The site on this thioesterase domain-containing protein from Filobasidiaceae poses a problem of mixed chemistry. Its largely helical surface sets arginines, lysines and glutamates beside polar glutamines and the nonpolar side chains of methionine and tryptophan. A binder has to cover the oily patches without leaving nearby charges buried and unpaired. All structures and binding effects described here come from computation rather than experiment.

Target sequence: MACLRAVKEAWQGSMKVQGHDWRVLSGLRFTQARPGFLQAKLAVERGHVNKFMTVHGGVIMTLTDSMASLALTTSGLPPPTGVSTNIQTEFLRPAGKEGGEFVIEAEVVKLGKLLATTRINFYDSDDVSTRKLLAFGSHTKAVNKAWEACGGKMVKYSADGETVIE

Starting 84-residue minibinder: GAEELRKAILEMIRPTSYSRRPGFSPKGEGERLVLRYAAPPDNATKDALFDALDPAAFYFDGDRVIVYADSKAEADALARRVRN

Co-folded model of the target and the binder:
């Protein structure tokens, strides 16, 4: 549980600040975490919908931002992980209506010394055999200051994310 | 077995005291629930609290857990989950 706990504790920092993530994503639930991978779910509430009563594109963009940062934490880079240089999202299908739920998966594609890139996918369920892709995006961060702050040392998690190795 | 594990988890997350007062939540006017413990929660207690309070927004603050409840009714329900 060590990797998942690290993500949840990083998220509490956003809740304590009572900023954008607190206002928009406070119901976000983290379900799986392992090095370079993070899965979360969001139950759709009235505060998430646009004037067409489906999930606002701004909510999806906020998730592309925040989930990528938390995914870097799963790789062992302690927060704060850096500053965003690019966030892109393609919207394919509506992510649902009030009372529904959708799944967000973030995968670290590359973690370099200067830049890190994360892919984020949005699904209507967590059942790999039947799920539909609702949206996808990418997020590039400048991570050089995060490396400086941690002295070049990442937290090392086991492959399943359950324990800290060293 | 299962009953003994559940009782142990409930005892682990039970606060020594709690207080609440009006306060904003992400959804507007709600209640602030403060759970107090004898010491800062350890990792096992944190994991149990994450499960018990989900999906409410909250954070750890030393020997306290600060919870944003959306209403008086939600604050009552959350308090029951950690006190029972």
């Amino acid at each position: 549980m060590a990797c998942l706990r690290a993500v949840k504790e990083a998220w509490q920092g956003s809740m304590k600040v009572q900023g954008h993530d607190w206002r928009v994503l406070s119901g976000l639930r983290f379900t799986q975490a392992r090095p370079g991978f993070l899965q979360a779910k969001l139950a759709v509430e009235r505060g998430h919908v646009n004037k067409f009563m489906t999930v606002h594109g701004g909510v999806i963009m906020t998730l592309t931002d925040s989930m990528a940062s938390l995914a870097l934490t799963t790789s062992g880079l302690p927060p704060p992980t850096g500053v965003s240089t690019n966030i892109q999202t393609e919207f394919l299908r509506p992510a649902g209506k009030e009372g529904g739920e959708f799944v967000i998966e973030a995968e670290v594609v590359k973690l370099g010394k200067l830049l890190a890139t994360t892919r984020i996918n949005f699904y209507d369920s967590d059942d790999v055999s039947t799920r539909k892709l609702l949206a996808f995006g990418s997020h590039t961060k400048a991570v050089n200051k995060a490396w400086e702050a941690c002295g070049g040392k990442m937290v090392k998690y086991s492959a399943d994310g359950e324990t800290v190795i060293e | 077995g299962a009953e003994e594990l559940r009782k142990a988890i409930l005892e682990m997350i039970r606060p020594t005291s709690y207080s609440r007062r009006p306060g904003f939540s992400p959804k507007g006017e709600g209640e602030r629930l403060v759970l107090r413990y004898a010491a800062p929660p350890d990792n096992a207690t944190k994991d149990a609290l994450f499960d018990a309070l989900d999906p409410a927004a909250f954070y750890f603050d030393g020997d306290r857990v600060i919870v944003y409840a959306d209403s008086k009714a939600e604050a009552d329900a959350l308090a029951r989950r950690v006190r029972n």

The binder's second helix lies against target Arg5, Lys8 and Glu9, while its third and fourth strands meet target Gln12, Met15, Lys16, Gln18 and Trp22. Each candidate changes binder residues in the baseline, the best design so far.

The first candidate combines Asp54Gln, Phe58Met and Tyr59Glu, and predicted affinity falls sharply. In the baseline, loop residue Asp54 touches target Arg29, and Tyr59 on the third strand rests against target Gln12 and Lys16, while Phe58 contributes little contact. No reliable binding mode emerges. Losing the broad tyrosine ring is a possible cause, but the changes cannot be separated.

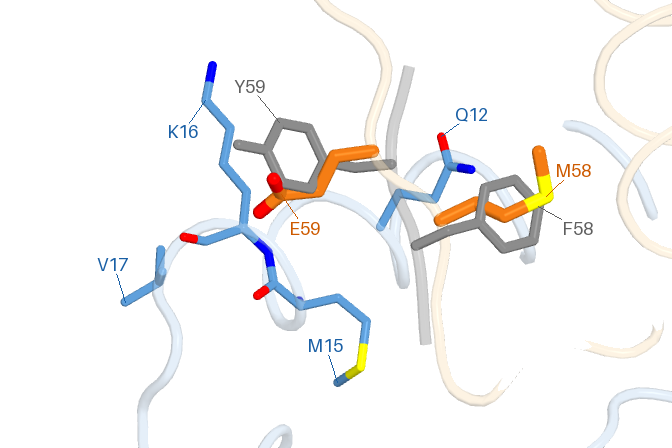
Tyr59Glu and Phe58Met overlaid on the baseline pose near target Gln12, Met15 and Lys16, with old side chains gray, new ones orange and target residues blue. In every panel, a dashed line is a polar contact in that particular model; only those that persist from model to model count as bonds in the text.

With Lys46Gly, Asp51Tyr and Ala57Leu, predicted affinity again drops steeply, and the binder's placement becomes uncertain. Glycine removes the salt bridge to target Glu9 and tends to destabilize a helix. Leucine adds bulk where Ala57 sits against target Met15, whereas Asp51 has no consistent partner to lose.

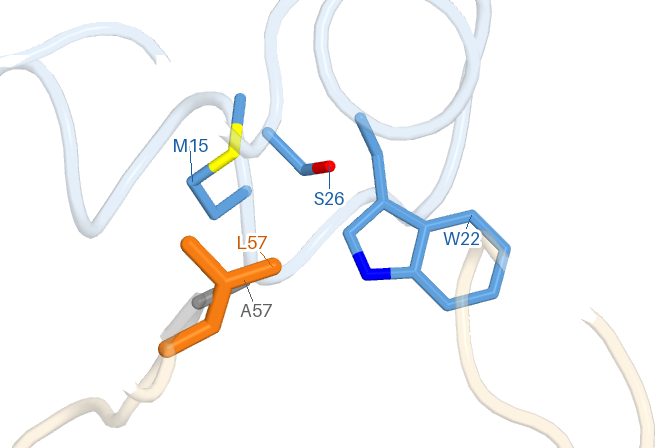
Ala57Leu beside target Met15, Trp22 and Ser26.

Asn43Asp, Asp47Tyr and Phe50Trp, all on the second helix, bring a large fall in predicted affinity. Baseline Asn43 touches target Arg5, Asp47 pairs with its charge, and Phe50 lies across target Lys8, Glu9 and Gln12. The candidate has no dependable pose, perhaps because an ion pair disappears as bulky rings enter.

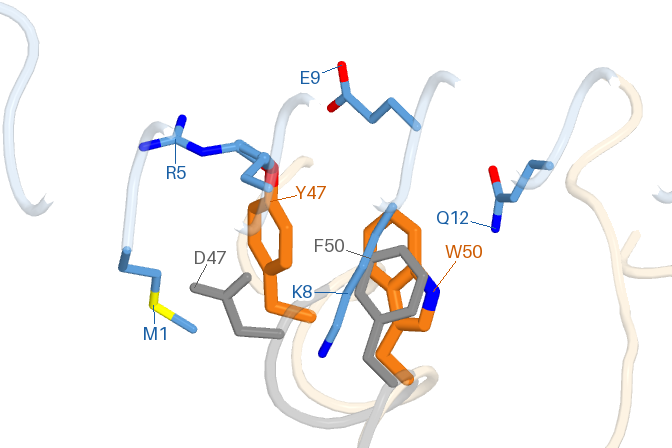
Phe50Trp and Asp47Tyr near target Arg5, Lys8, Glu9 and Gln12.

Predicted affinity also falls far with Asn43Ser, Asp47Phe and Phe58Leu. Serine shortens one neighbor of target Arg5, phenylalanine removes its acidic partner, and leucine replaces a ring that only grazes the target. The docking is unresolved, though the missing salt bridge is a plausible contributor.

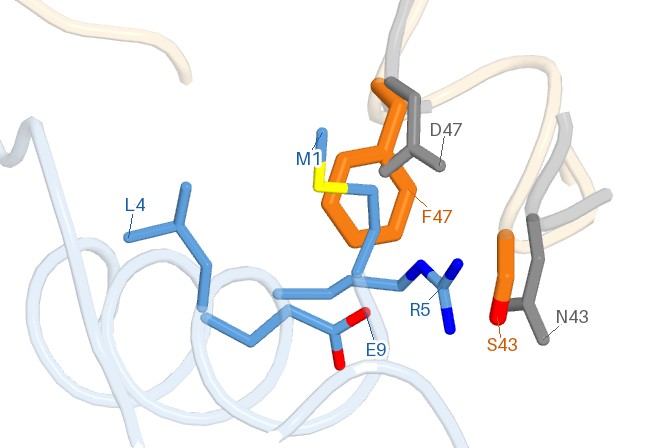
Asp47Phe and Asn43Ser overlaid on the baseline pose near target Met1, Arg5 and Glu9.

Arg32His raises predicted affinity and becomes the baseline. On the second strand, both the old and new side chains merely brush target Gln18, so the contacts do not explain the gain. Less positive charge may suit a site rich in basic residues.

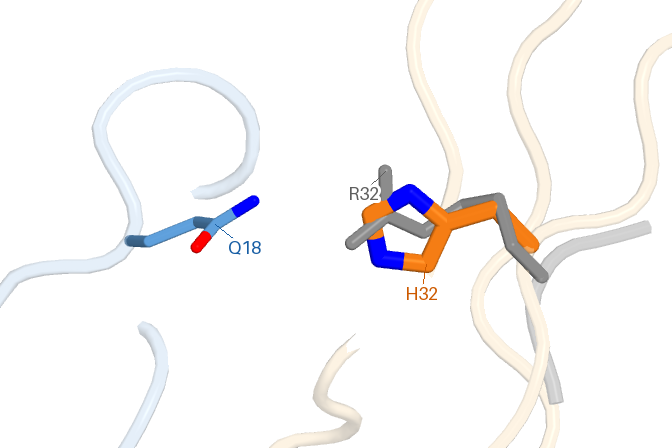
Arg32His beside target Gln18.

Ser25Gln sends predicted affinity sharply down. Either residue makes only marginal contact with target Trp22, but binder Pro26 loses its packing on target Ser26, and binder Tyr68 loses its hydrogen bond to target Gln18. The longer side chain may disturb the loop and shift its neighbors.

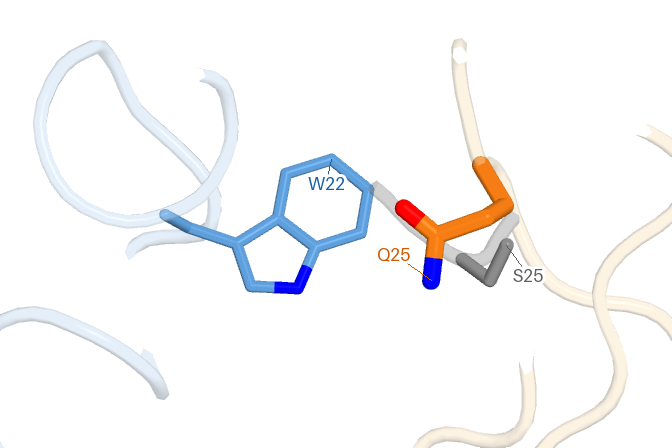
Ser25Gln beside target Trp22.

For Asp54Glu, Phe60Met and Tyr68Phe together, predicted affinity rises. Where Asp54 now scarcely reaches target Arg29, the longer glutamate forms a salt bridge with target Lys8. Met60 keeps the packing on target Gln12 and makes a backbone hydrogen bond to it. Phe68 still covers target Met15, Gln18 and Trp22, but lacks the tyrosine's hydrogen bonds to Gln18 and the Met15 backbone. Binder Phe58 also eases away from target Gln12. The new ion pair may outweigh these losses, although no change is isolated. All three carry forward.

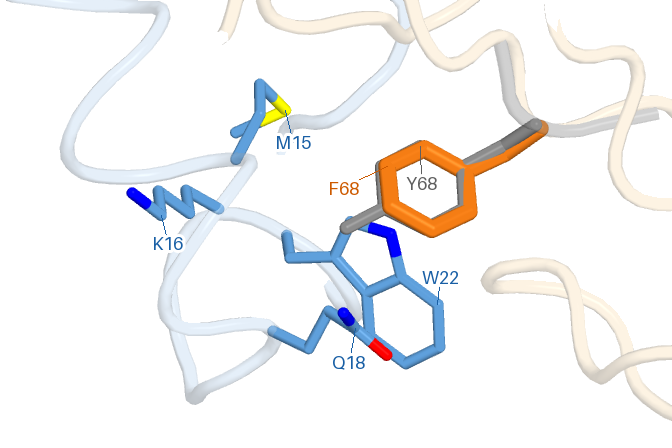
Tyr68Phe among target Met15, Lys16, Gln18 and Trp22.

The combination of Phe50Leu, Glu54Lys and Ala57Gln lowers predicted affinity greatly. No convincing complex results, but lysine would be expected to repel target Lys8, the glutamate's former partner. Leucine also offers target Lys8 and Gln12 less surface than phenylalanine, and glutamine puts a polar group by target Met15.

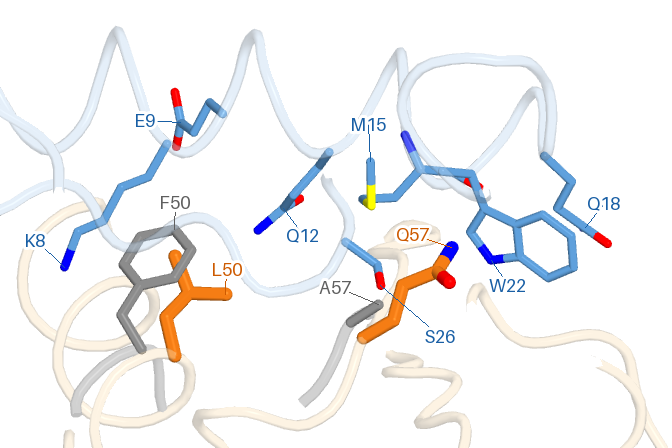
Ala57Gln and Phe50Leu overlaid on the baseline pose near target Lys8, Gln12, Met15 and Trp22.

Predicted affinity falls with Pro26Ser, Ala57Met and Phe68Tyr. Tyr68 recovers its hydrogen bonds, Met57 extends beyond target Met15 to Trp22 and Ser26, and binder Phe58 settles back on target Gln12. However, binder Ser26 keeps only the proline's contact with target Trp22, and Met60 loses its backbone hydrogen bond. The added contacts apparently fail to compensate, possibly because the loop is floppier without proline.

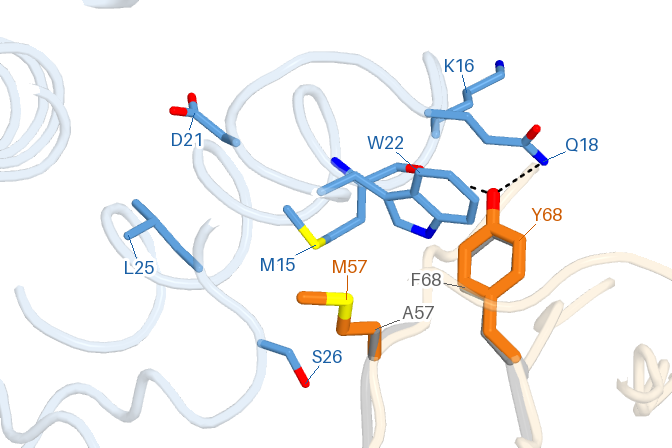
Phe68Tyr and Ala57Met near target Met15, Gln18, Trp22 and Ser26.

Phe50Asp, Asp61Gln and Phe68Met produce a steep loss of predicted affinity and leave the pose in doubt. The candidate gives up the ring on target Lys8 and Gln12 and the ring on target Met15, Gln18 and Trp22, probably sacrificing useful packing. It also neutralizes an acid on the fringe of target Lys16.

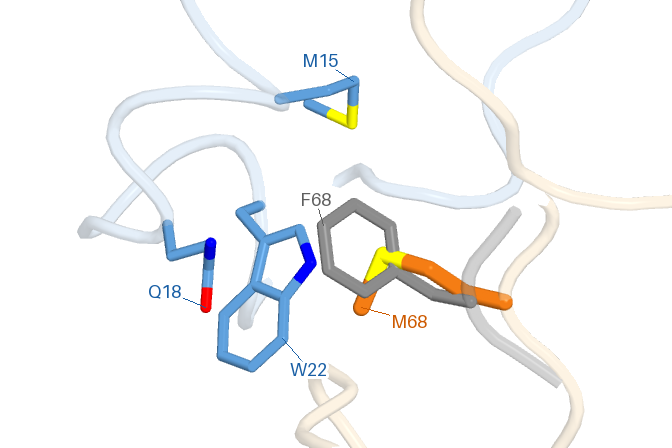
Phe68Met overlaid on the baseline pose near target Met15, Gln18 and Trp22.

With Lys27Ala, Lys46His and Phe58Leu, predicted affinity plunges. The baseline lysines pair with target Glu45 and Glu9, respectively, while Phe58 is peripheral. Neither alanine nor a mostly neutral histidine supplies the same charge, which may be why no settled pose is found.

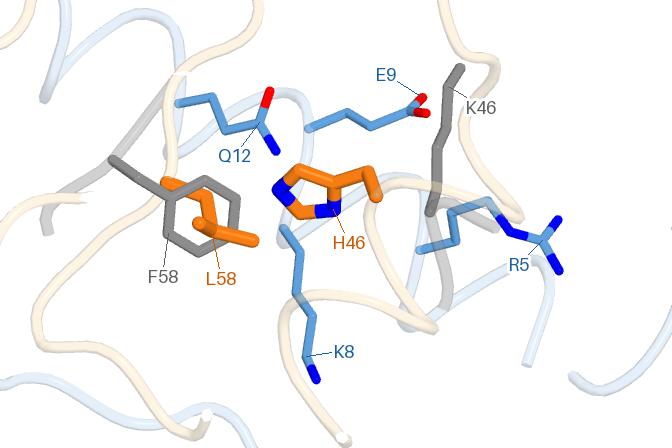
Lys46His and Phe58Leu overlaid on the baseline pose near target Lys8, Glu9 and Gln12.

Glu31Trp leaves predicted affinity essentially unchanged and is not adopted here. Neither side chain at this second-strand position keeps contact with the target, consistent with the indifference to so different a residue.

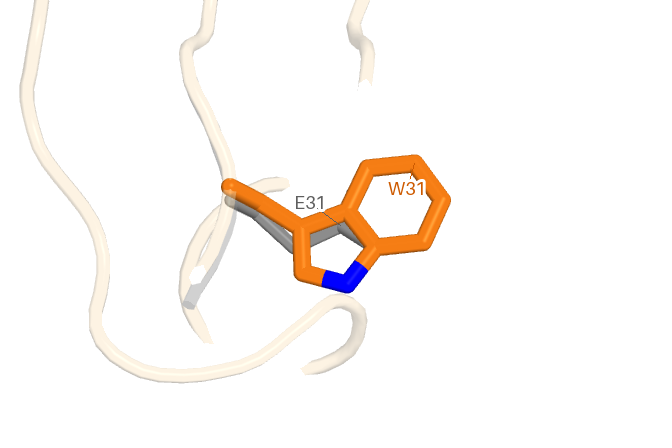
Glu31Trp, with no target residue close enough to be drawn.

Asn43Gln, Pro55Leu and Phe68Gln cause predicted affinity to fall markedly. They lengthen a neighbor of target Arg5, replace the rigid proline against target Arg29, and put an amide where a ring covered target Met15 and Trp22. Poorer nonpolar packing is a reasonable guess, but the pose is too uncertain to tell.

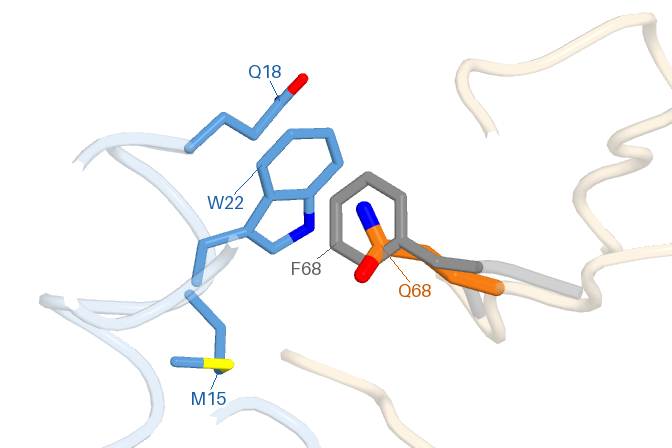
Phe68Gln overlaid on the baseline pose near target Met15, Gln18 and Trp22.

A large drop in predicted affinity follows Ser25Gln, Asp47Ala and Phe50Tyr, again without a trustworthy pose. Alanine cannot pair with target Arg5, and tyrosine adds a hydroxyl near target Lys8 and Gln12. Since Ser25Gln is already costly alone, this says little about the other changes.

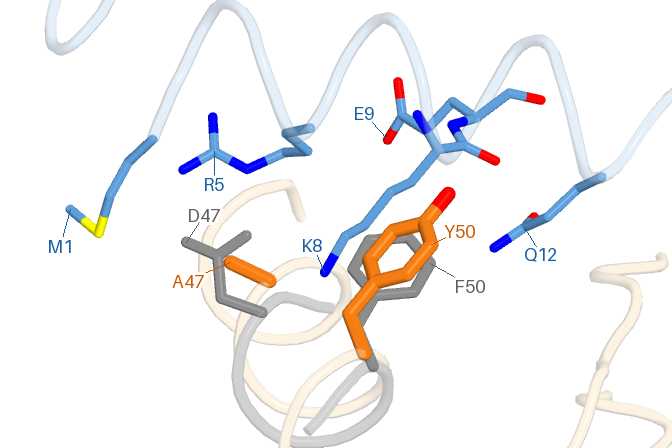
Phe50Tyr and Asp47Ala overlaid on the baseline pose near target Arg5, Lys8 and Gln12.

Under Asp47Glu alone, predicted affinity falls. Glutamate preserves the salt bridge to target Arg5 and adds packing on it and on target Met1, while binder Lys46 no longer packs against target Glu9. The contacts give no clear cause, but the shorter acid may hold the ion pair with less strain.

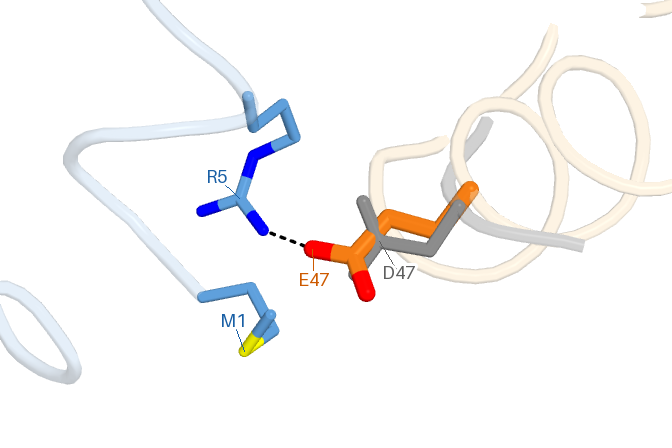
Asp47Glu beside target Met1 and Arg5.

Lys46Arg, Phe50Tyr and Asp61Glu cut predicted affinity severely, and no binding mode is well defined. The changes preserve charge or aromatic character but enlarge the side chains facing target Glu9, Lys8 and Gln12, and Lys16, respectively. Shape may therefore matter as well as chemical class.

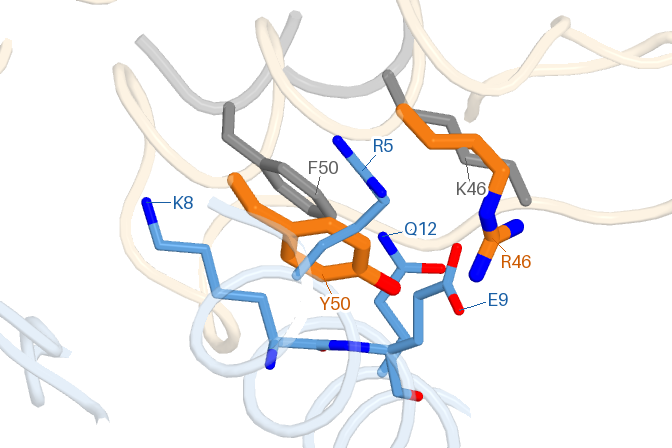
Phe50Tyr and Lys46Arg overlaid on the baseline pose near target Lys8, Glu9 and Gln12.

With Phe24Glu, Glu31Trp and Phe58His, predicted affinity rises, and all three are kept. Phe24 on the first strand only skims target Trp22, whereas Glu24 packs against it and forms a salt bridge with target Arg23. His58 turns a glancing contact into a hydrogen bond with target Gln12. Binder Pro26 gains a backbone hydrogen bond to target Arg23 and binder Asp47 touches target Met1, though binder Lys46 loses packing on target Glu9. Trp31 remains out of contact and is neutral alone, so the gain probably comes from Glu24, His58 or both.

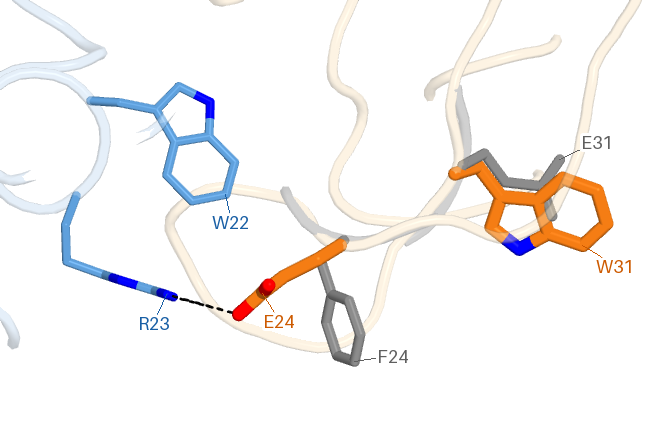
Phe24Glu and Glu31Trp, with target Trp22 and Arg23.

This candidate is the best overall, with a confidently modelled interface and much higher predicted affinity than the start. It carries Phe24Glu, Glu31Trp, Arg32His, Asp54Glu, Phe58His, Phe60Met and Tyr68Phe.

Final sequence: GAEELRKAILEMIRPTSYSRRPGESPKGEGWHLVLRYAAPPDNATKDALFDALEPAAHYMDGDRVIVFADSKAEADALARRVRN

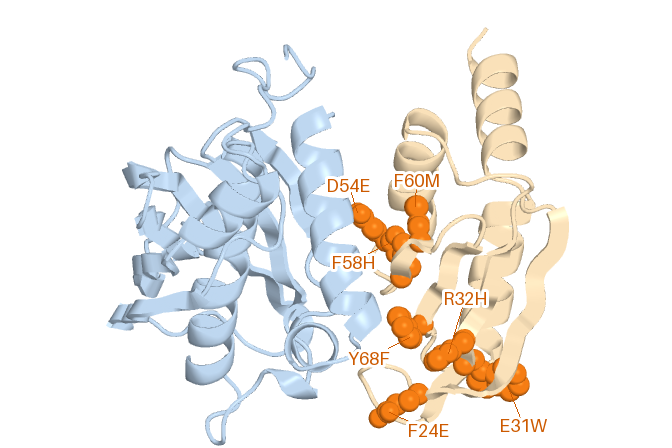
The final complex, with the target pale blue, the binder pale orange and side chains that differ from the start as orange spheres.

The predictions favor a binder that matches this target's charges individually. Binder Glu24, Asp47, Glu54 and Asp61 pair with target Arg23, Arg5, Lys8 and Lys16, respectively, while binder Lys27 and Lys46 meet target Glu45 and Glu9. Among these pairs, the favored design sets Phe50 against target Arg5 and Lys8, Tyr59 against target Gln12 and Lys16, and Phe68 against target Gln18 and Trp22. Target Gln12 receives hydrogen bonds from binder His58 and the Met60 backbone.

Single changes support histidine over arginine at binder position 32, serine over glutamine at 25, and aspartate over glutamate at 47. Evidence from combined changes is less direct, but the predictions argue against removing paired charges, replacing Phe50, losing the rings at 59 and 68, enlarging Ala57, or giving up the loop prolines at 26 and 55.